# Recognizing an acidic helical surface on a YecA family protein

A surface that mixes carboxylates with hydrocarbon poses a double problem. Its nonpolar side chains can be covered by a partner of matching shape, but the charged groups among them are costly to strip of water unless they receive something in return. The target here, a YecA family protein from a Gammaproteobacteria bacterium, presents such a surface across its helices and an adjoining loop.

The target sequence is: MAGMNHCELQQLLEGLGSASSAAEAHGCLCGALCVRDGQGAAEWVGELVDAAAEPVTGGLAVEALQQLHQETREALRTRDPGFTPLLPEDTAPLGARVEALATWCSGFLYGIGVGGAGSPLADGGTVAEILRDFAEIARAVLPVDATAEEGEQAYVELVEFVRAGAQLAFEELASHAAGAPAAGPGLH

The starting design, a helical minibinder of 66 residues, is: SIPELVAAFKAGGDFDDLVDEVDAMSDEERERGFSELRNAPDFTFDDFRLMIRIILEVVFNPERRR

A model of the two together, with the target as the first chain:
């Protein structure tokens, strides 16, 4: 498979019979990476495979999921070109995009919690504020009477915020979870 | 304007009053105001969080829209 987009991940998960949506799965991956950097690849893939209707052993589906895990981790670690949530294309109906973003945020919160995010950071500081904001976004619903232009602009702002917030949460939490500075010695 | 309302809120204003003022604006006024806020040279991540809270209340809260 080429580099995976939202539609391709959704099709892959449907083919597995997984209960997870693409947005939920990617959000969960990103949340888990914040608290379990470098450890979650097999676990994340395993949870998606275990949720499948039929056992999946090896093959293209597993390789594609492992690739997505590695690409997402690298994007969060490097910050350039930076992390992007896997969400439906801009041609998808706005309501479906808003629902996917809300679901992505729910997944992220779950992923943080699976990694033992009951730490003091969950109750204070910037990360806790971001998690509360994600919880509010997870409840967002596009009203039937929203104008298309206003809804589109608002959606763009929410996505930008989620991207930036996830990046900040990763930087703050991954450094605590990893416990180590960058591998190479820097002066001081 | 939205930058002025945000400044008043940060100076000790009430969030519900801020939301009510923004909700009373036309769609065009809100879009312009959010753009002005985001493009301000002193725009911070806390400002971004506040903008998102306002957007969620005004645009994505079915109970506030008719």
């Amino acid at each position: 498979m080429a580099g995976m987009n939202h539609c391709e991940l959704q099709q892959l998960l449907e083919g597995l019979g997984s209960a997870s949506s693409a947005a939920e799965a990617h959000g969960c991956l990103c949340g888990a990476l914040c608290v379990r950097d470098g450890q979650g690849a097999a676990e994340w893939v395993g949870e998606l495979v275990d949720a499948a209707a039929e056992p999946v052993t090896g093959g293209l589906a597993v390789e594609a999921l492992q690739q997505l895990h590695q690409e997402t981790r690298e994007a969060l670690r490097t910050r350039d070109p930076g992390f992007t949530p896997l969400l439906p294309e801009d041609t998808a109906p706005l309501g479906a995009r808003v629902e996917a973003l809300a679901t992505w945020c729910s997944g992220f919160l779950y992923g943080i919690g699976v990694g033992g995010a009951g730490s003091p950071l969950a109750d204070g500081g910037t990360v806790a504020e971001i998690l509360r904001d994600f919880a509010e976004i997870a409840r967002a619903v596009l009203p039937v009477d929203a104008t298309a232009e206003e809804g589109e602009q608002a959606y763009v702002e929410l996505v930008e915020f989620v991207r930036a917030g996830a990046q900040l949460a990763f930087e703050e939490l991954a450094s605590h979870a990893a416990g180590a500075p960058a591998a190479g010695p820097g002066l001081h | 304007s939205i930058p002025e309302l945000v400044a008043a809120f940060k100076a000790g204003g009430d969030f519900d009053d801020l939301v009510d003022e923004v909700d009373a604006m036309s769609d065009e006024e809100r879009e312009r105001g959010f753009s002005e806020l985001r493009n301000a040279p002193d725009f911070t991540f806390d400002d971004f969080r506040l903008m998102i809270r306002i957007i969620l209340e005004v645009v994505f809260n079915p109970e506030r829209r008719r």

All structures and binding outcomes here are computed predictions, with no laboratory measurement behind them.

The binder's fourth helix lays nonpolar side chains against target residues such as I130, L158 and F161, while its third helix faces E150, Q153 and E157. Throughout, positions up to 66 belong to the binder, and all higher numbers to the target. Each mutant is made from the running best, initially the starting design, and compared with it.

## R to F at position 30, E to F at 31, F to L at 48 and F to I at 60

R30 forms a salt bridge with E150, and E31 rests against Q153. F48 covers E160 and F161, while F60 sits in a pocket lined by V98, A140, L142, A154 and L158. With these replacements, the binder is predicted to end up binding far worse.

The mutant cannot be placed reliably on the target, so its contacts are unknown. Losing a charge pair and two interface rings probably costs too much, though their shares cannot be separated.

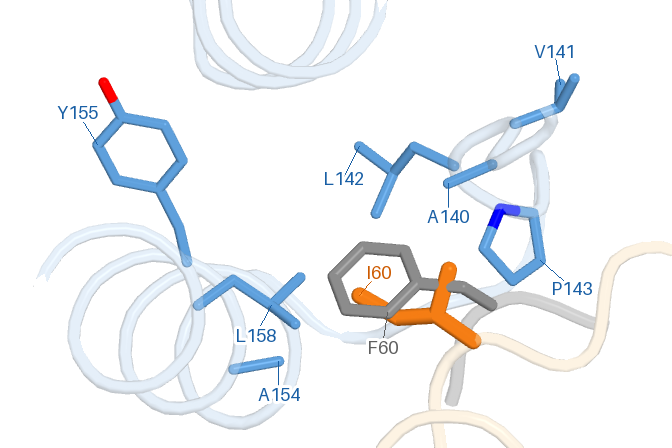
F to I at position 60 near target A140, L142 and L158, with the old side chain gray, the new one orange and target residues blue. Each close-up shows one of several predicted models, with close polar atoms joined by dashes; the text goes by what most predictions agree on, which may be fewer bonds.

## I to E at position 55, L to I at 56, F to P at 60 and R to S at 65

I55 touches A154 and E157, L56 meets E136, I137 and L158, and F60 fills its pocket. R65 lies against P143 and A146 and pairs with D145 and E150. This combination is expected to weaken binding severely.

No dependable complex emerges. Plausible causes include a new carboxylate facing E157, a proline that disturbs the helix, and the loss of R65's charge.

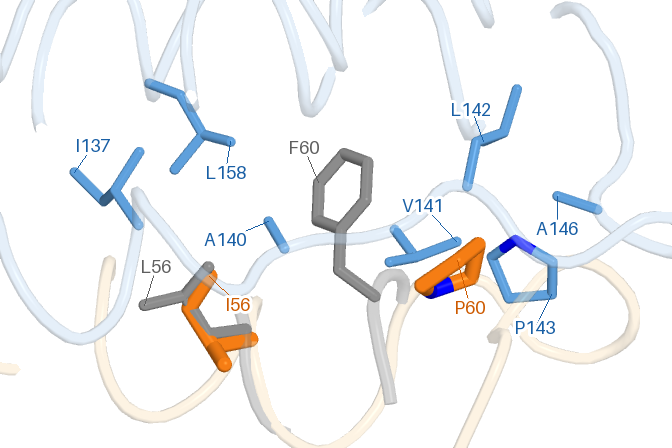
F to P at position 60 and L to I at 56, overlaid on the earlier pose near target I137, A140 and L158.

## M to Q at position 51, I to L at 52, L to M at 56 and V to F at 59

Along the fourth helix, M51 touches E157, I52 covers E157, L158 and F161, L56 meets E136, I137 and L158, and V59 touches E150 and A154. Should these replacements be made, predicted recognition of the target will deteriorate sharply.

Q51 hydrogen-bonds to E157 and F59 keeps the valine's partners, but L52 shifts toward D133 and I137, and M56 only grazes the surface. The salt bridges from R30 to E150 and R49 to E129 disappear. Reshaping the central packing seems to unsettle the charge pairs around it.

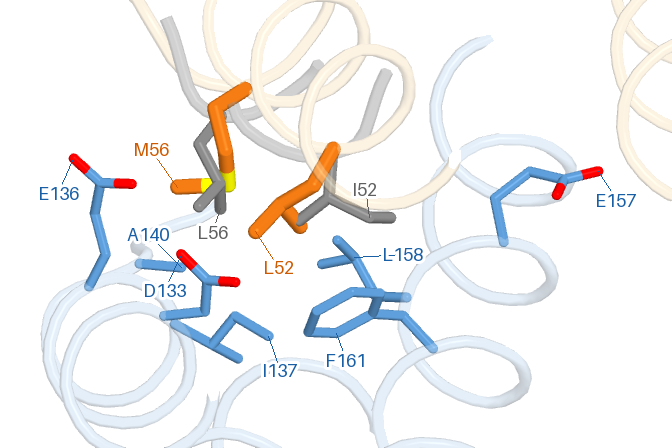
I to L at position 52 and L to M at 56 beside target D133, I137, L158 and F161.

## D to E at position 16

D16, in the second helix, has no lasting contact with the target. Here the replacement keeps predicted binding about steady.

E16 is equally uninvolved, as suits a charge-preserving change away from the interface. The starting design remains the running best.

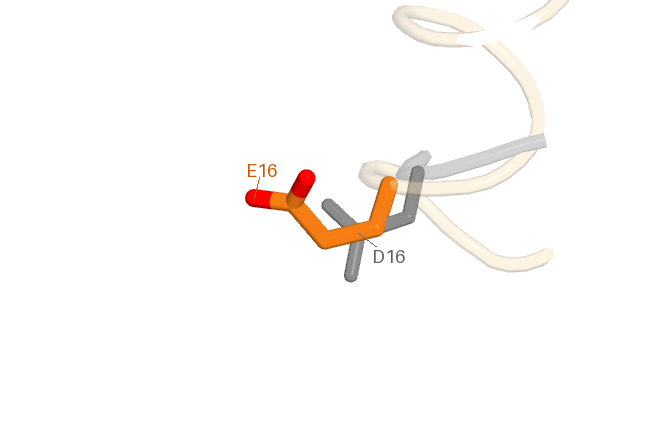
D to E at position 16, with no target residue near enough to show.

## D to E at position 27

D27 hydrogen-bonds to T147 and lies against E150, close to a charge like its own. As for glutamate here, the binder ends up binding better in the prediction.

E27 keeps these interactions and adds packing against T147, while R38 now also packs against E157. The extra methylene probably lets the side chain settle onto the target's loop, even though the like charge remains nearby. This mutant becomes the running best.

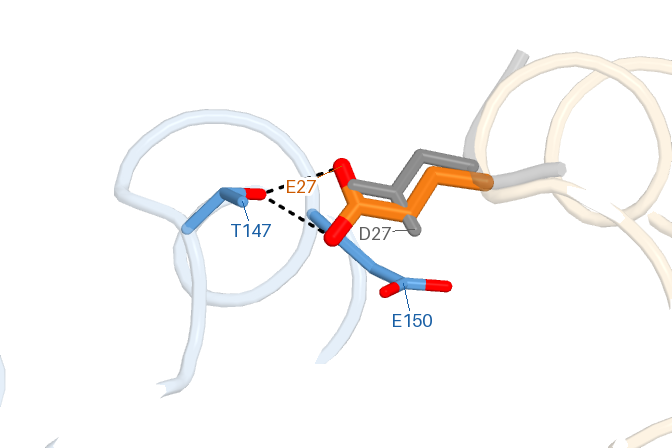
D to E at position 27 beside target T147 and E150.

## M to L at position 25, E to I at 31, L to F at 37 and D to E at 46

M25 and L37 make no persistent target contact. In the running best, E31 lies near E149 and D46 near E129, both pairings of like charges. These replacements are expected to improve binding.

I31 packs against E149, E150 and Q153, with a backbone hydrogen bond to Q153. L25 and F37 stay off the target, and E46 still faces E129. Trading repulsion for packing at 31 is the most visible explanation, but no mutant isolates it. All four replacements pass into the new running best.

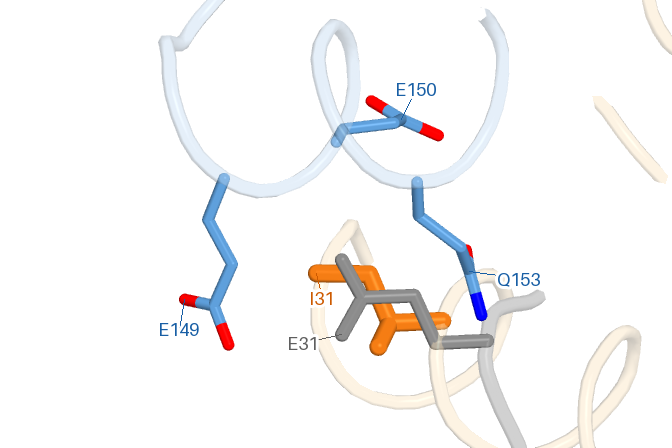
E to I at position 31 beside target E149, E150 and Q153.

## R to K at position 30, S to A at 35, R to Y at 49 and L to M at 56

R30 pairs with E150, S35 brushes Q153, and L56 meets E136, I137 and L158. R49 bridges to E129 and D133 while lying against F161. Should this set be introduced, modelled recognition will deteriorate greatly.

The binder finds no convincing placement. Tyrosine cannot reproduce the salt bridges of R49, a likely contributor, although the other replacements may share the cost.

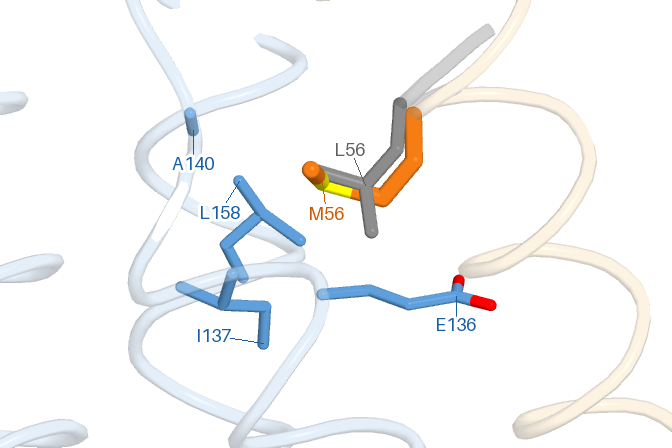
L to M at position 56 near target E136, I137, A140 and L158.

## F to W at position 60

F60 occupies the pocket formed by V98, A140, L142, A154 and L158. Here tryptophan lowers predicted binding.

W60 reaches Y155 but gives up L142. The larger indole apparently sits differently in a pocket that phenylalanine already fits, so added nonpolar area need not be a gain.

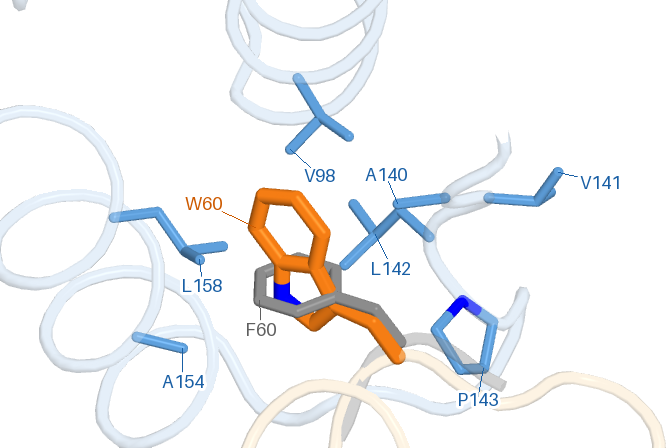
F to W at position 60 among target V98, A140, L142, A154 and L158.

## F to I at position 48

F48 lies across E160 and F161. As for isoleucine, the binder ends up with far weaker predicted binding.

I48 retains F161 but loses E160. A flat ring probably spans this patch as a shorter aliphatic chain cannot, which also fits the earlier loss in the mutant carrying L48.

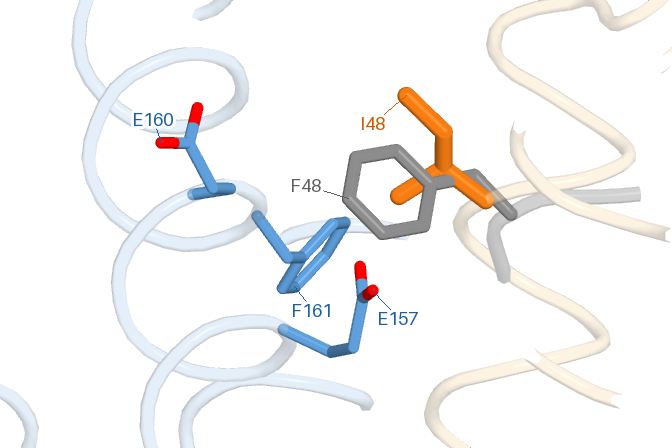
F to I at position 48 near target E157, E160 and F161.

## I to V at position 31

I31 packs against E149, E150 and Q153 and makes a backbone hydrogen bond to Q153. Valine is expected to leave binding much as it is.

V31 preserves all these interactions, suggesting that isoleucine's additional carbon contributes little. The running best keeps I31.

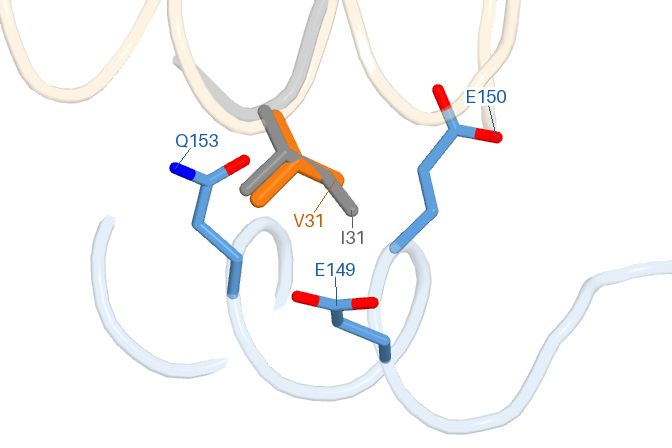
I to V at position 31 beside target E149, E150 and Q153.

## S to H at position 35

S35 makes only glancing contact with Q153. Should histidine take its place, predicted recognition will continue essentially unaltered.

H35 likewise just skims Q153, so this rim position seems to offer room but little to grip. The replacement is not retained.

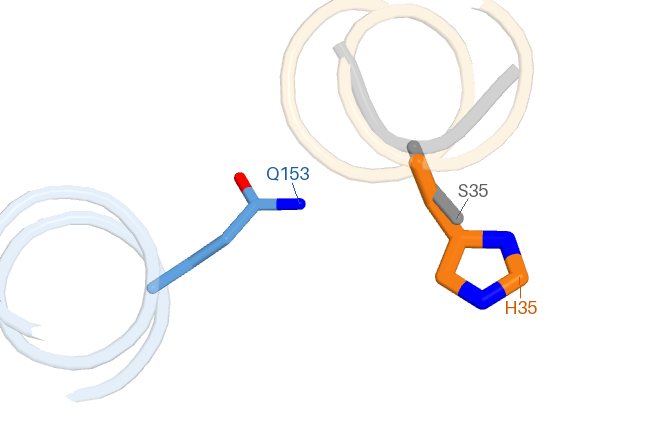
S to H at position 35 near target Q153.

## R to D at position 38, F to R at 45, E to R at 46 and V to A at 59

R38 forms a salt bridge with E157, and F45 covers I130, F161 and L168. E46 is near E129, and V59 touches E150 and A154. Here the replacements lower computed binding drastically.

No trustworthy binding mode results. R46 could in principle complement E129, but D38 would confront E157 with a like charge, and R45 would bring a charge onto a nonpolar patch.

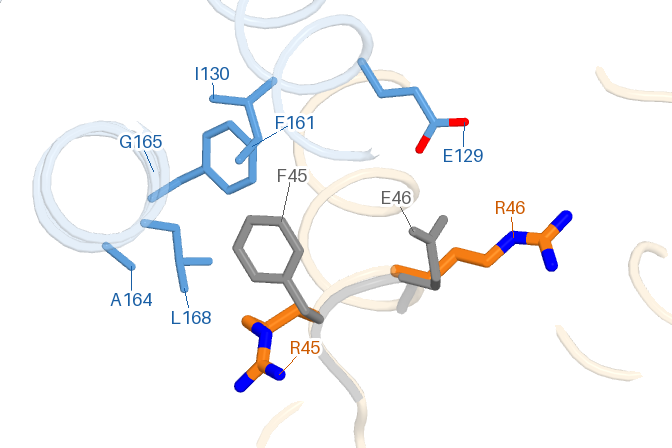
F to R at position 45 and E to R at 46, overlaid on the earlier pose near target E129, I130, F161 and L168.

## R to Q at position 38, E to L at 46, I to V at 55 and F to W at 60

R38 pairs with E157, E46 neighbors E129, I55 touches A154 and E157, and F60 holds its pocket. With this combination, the binder is predicted to end up binding much worse.

Q38 offers E157 only a neutral hydrogen bond, V55 no longer reaches that residue, and L46 scarcely meets E129. W60 adds L101 and Y155 but again loses L142. Tryptophan is unfavorable alone, and the poorer hold on E157 may deepen the loss.

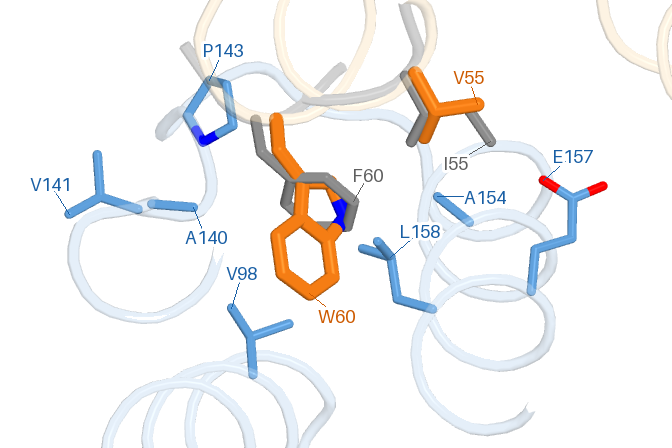
F to W at position 60 and I to V at 55 near target V98, A154, E157 and L158.

## F to W at position 34, R to E at 49, F to L at 60 and R to N at 65

F34 grazes Q153 and F60 fills its pocket. R49 pairs with E129 and D133, while R65 touches P143 and pairs with D145. These replacements are expected to weaken binding greatly.

The mutant's position on the target is left uncertain. Charge reversal beside E129 and D133 is a natural suspect, but the pocket ring and the partner for D145 vanish too.

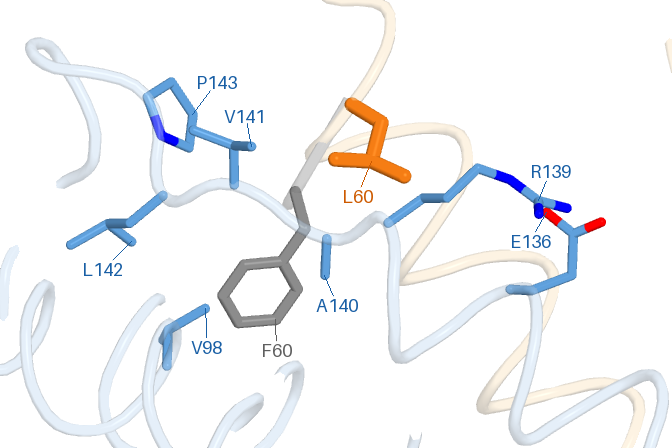
F to L at position 60, overlaid on the earlier pose near target V98, A140 and L142.

## D to E at position 20

D20, in the second helix, does not engage the target. Should it become glutamate, modelled recognition will stay about the same.

E20 also makes no stable contact, which presumably explains the indifference. The running best is unchanged.

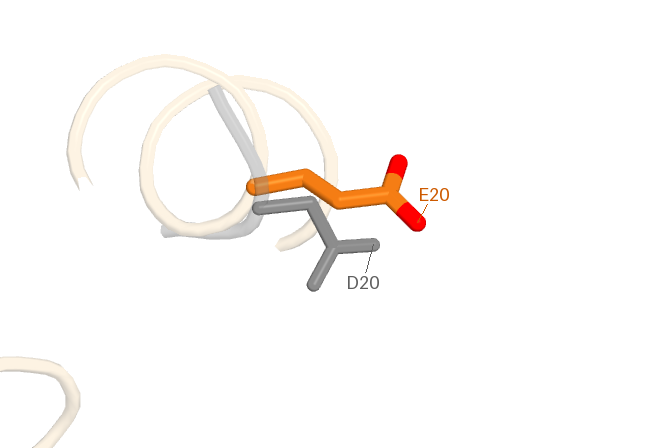
D to E at position 20, too far from the target for any of its residues to appear.

## E to M at position 28, R to I at 30, F to N at 45 and E to N at 46

E28 has no regular partner, R30 pairs with E150, F45 covers I130, F161 and L168, and E46 is near E129. Here the replacements lower predicted binding.

I30 packs against E150 without balancing its charge, while M28, N45 and N46 make no sustained contact. Elsewhere I55 gains L158, and F60 gains packing and a backbone hydrogen bond with V141. These additions apparently fail to repay the lost salt bridge and aromatic cover.

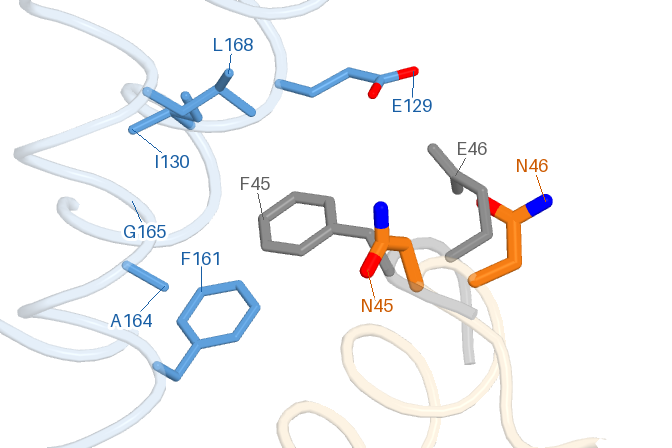
F to N at position 45 and E to N at 46 near target E129, I130, F161 and L168.

## R to L at position 30

R30 supplies a salt bridge to E150. As for leucine, the binder ends up binding far worse in the model.

L30 loses touch with the target. E27 also stops packing against T147, I31 loses its hydrogen bond to Q153, and I52 leaves E157. The arginine thus seems to steady its surroundings. The milder loss in the I30 mutant may reflect its retained packing on E150, though its other replacements cloud the comparison.

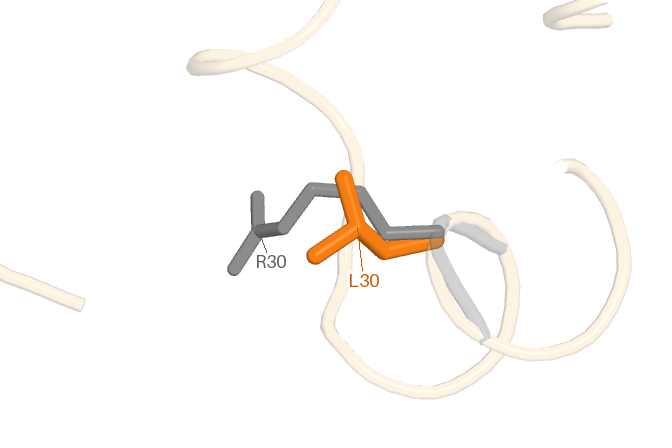
R to L at position 30, with the old binder overlaid on the new pose and no target residue close enough to draw.

## E to Y at position 46, R to Q at 53, F to W at 60 and P to A at 62

E46 neighbors E129 and F60 occupies its pocket, while R53 and P62 lightly touch D133 and P143, respectively. This set is expected to weaken binding markedly.

The binder shifts, and none of the new residues holds a steady target contact. W60 stays in the pocket in the other mutants that carry it, so it seems unlikely to explain the displacement alone.

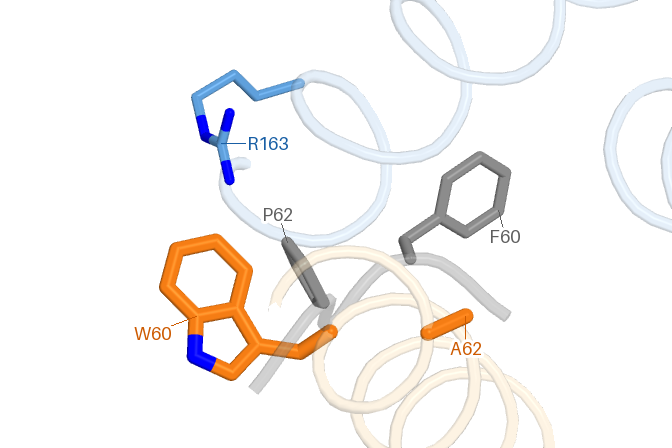
F to W at position 60 and P to A at 62, with the old binder overlaid on the new pose and target R163 shown.

## What the target asks of a binder

The best design overall carries M to L at position 25, D to E at 27, E to I at 31, L to F at 37 and D to E at 46. It is predicted to bind far better than the start, with a confidently modelled interface.

Its sequence is: SIPELVAAFKAGGDFDDLVDEVDALSEEERIRGFSEFRNAPDFTFEDFRLMIRIILEVVFNPERRR

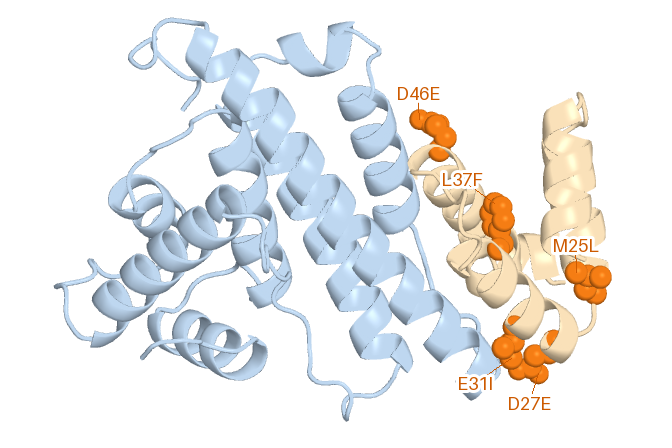
The final complex, with the target pale blue, the binder pale orange and side chains that differ from the start as orange spheres.

The predictions favor a closely fitted nonpolar stripe flanked by arginines. The firmest evidence, from single replacements, supports F48 over E160 and F161, F60 in the pocket by L142 and L158, and R30 opposite E150. F45, I52, I55, L56 and V59 complete the stripe, and R38, R49 and R65 answer E157, E129 with D133, and D145. These are altered only in combination, so their individual importance is less certain.

At the edge, the predictions prefer glutamate to aspartate at 27 and accept either isoleucine or valine at 31. The replacements tried at 16, 20 and 35 matter little. They argue against resizing the rings at 48 and 60, removing the arginines that face carboxylates, and assuming that extra contacts will compensate for a disturbed fit.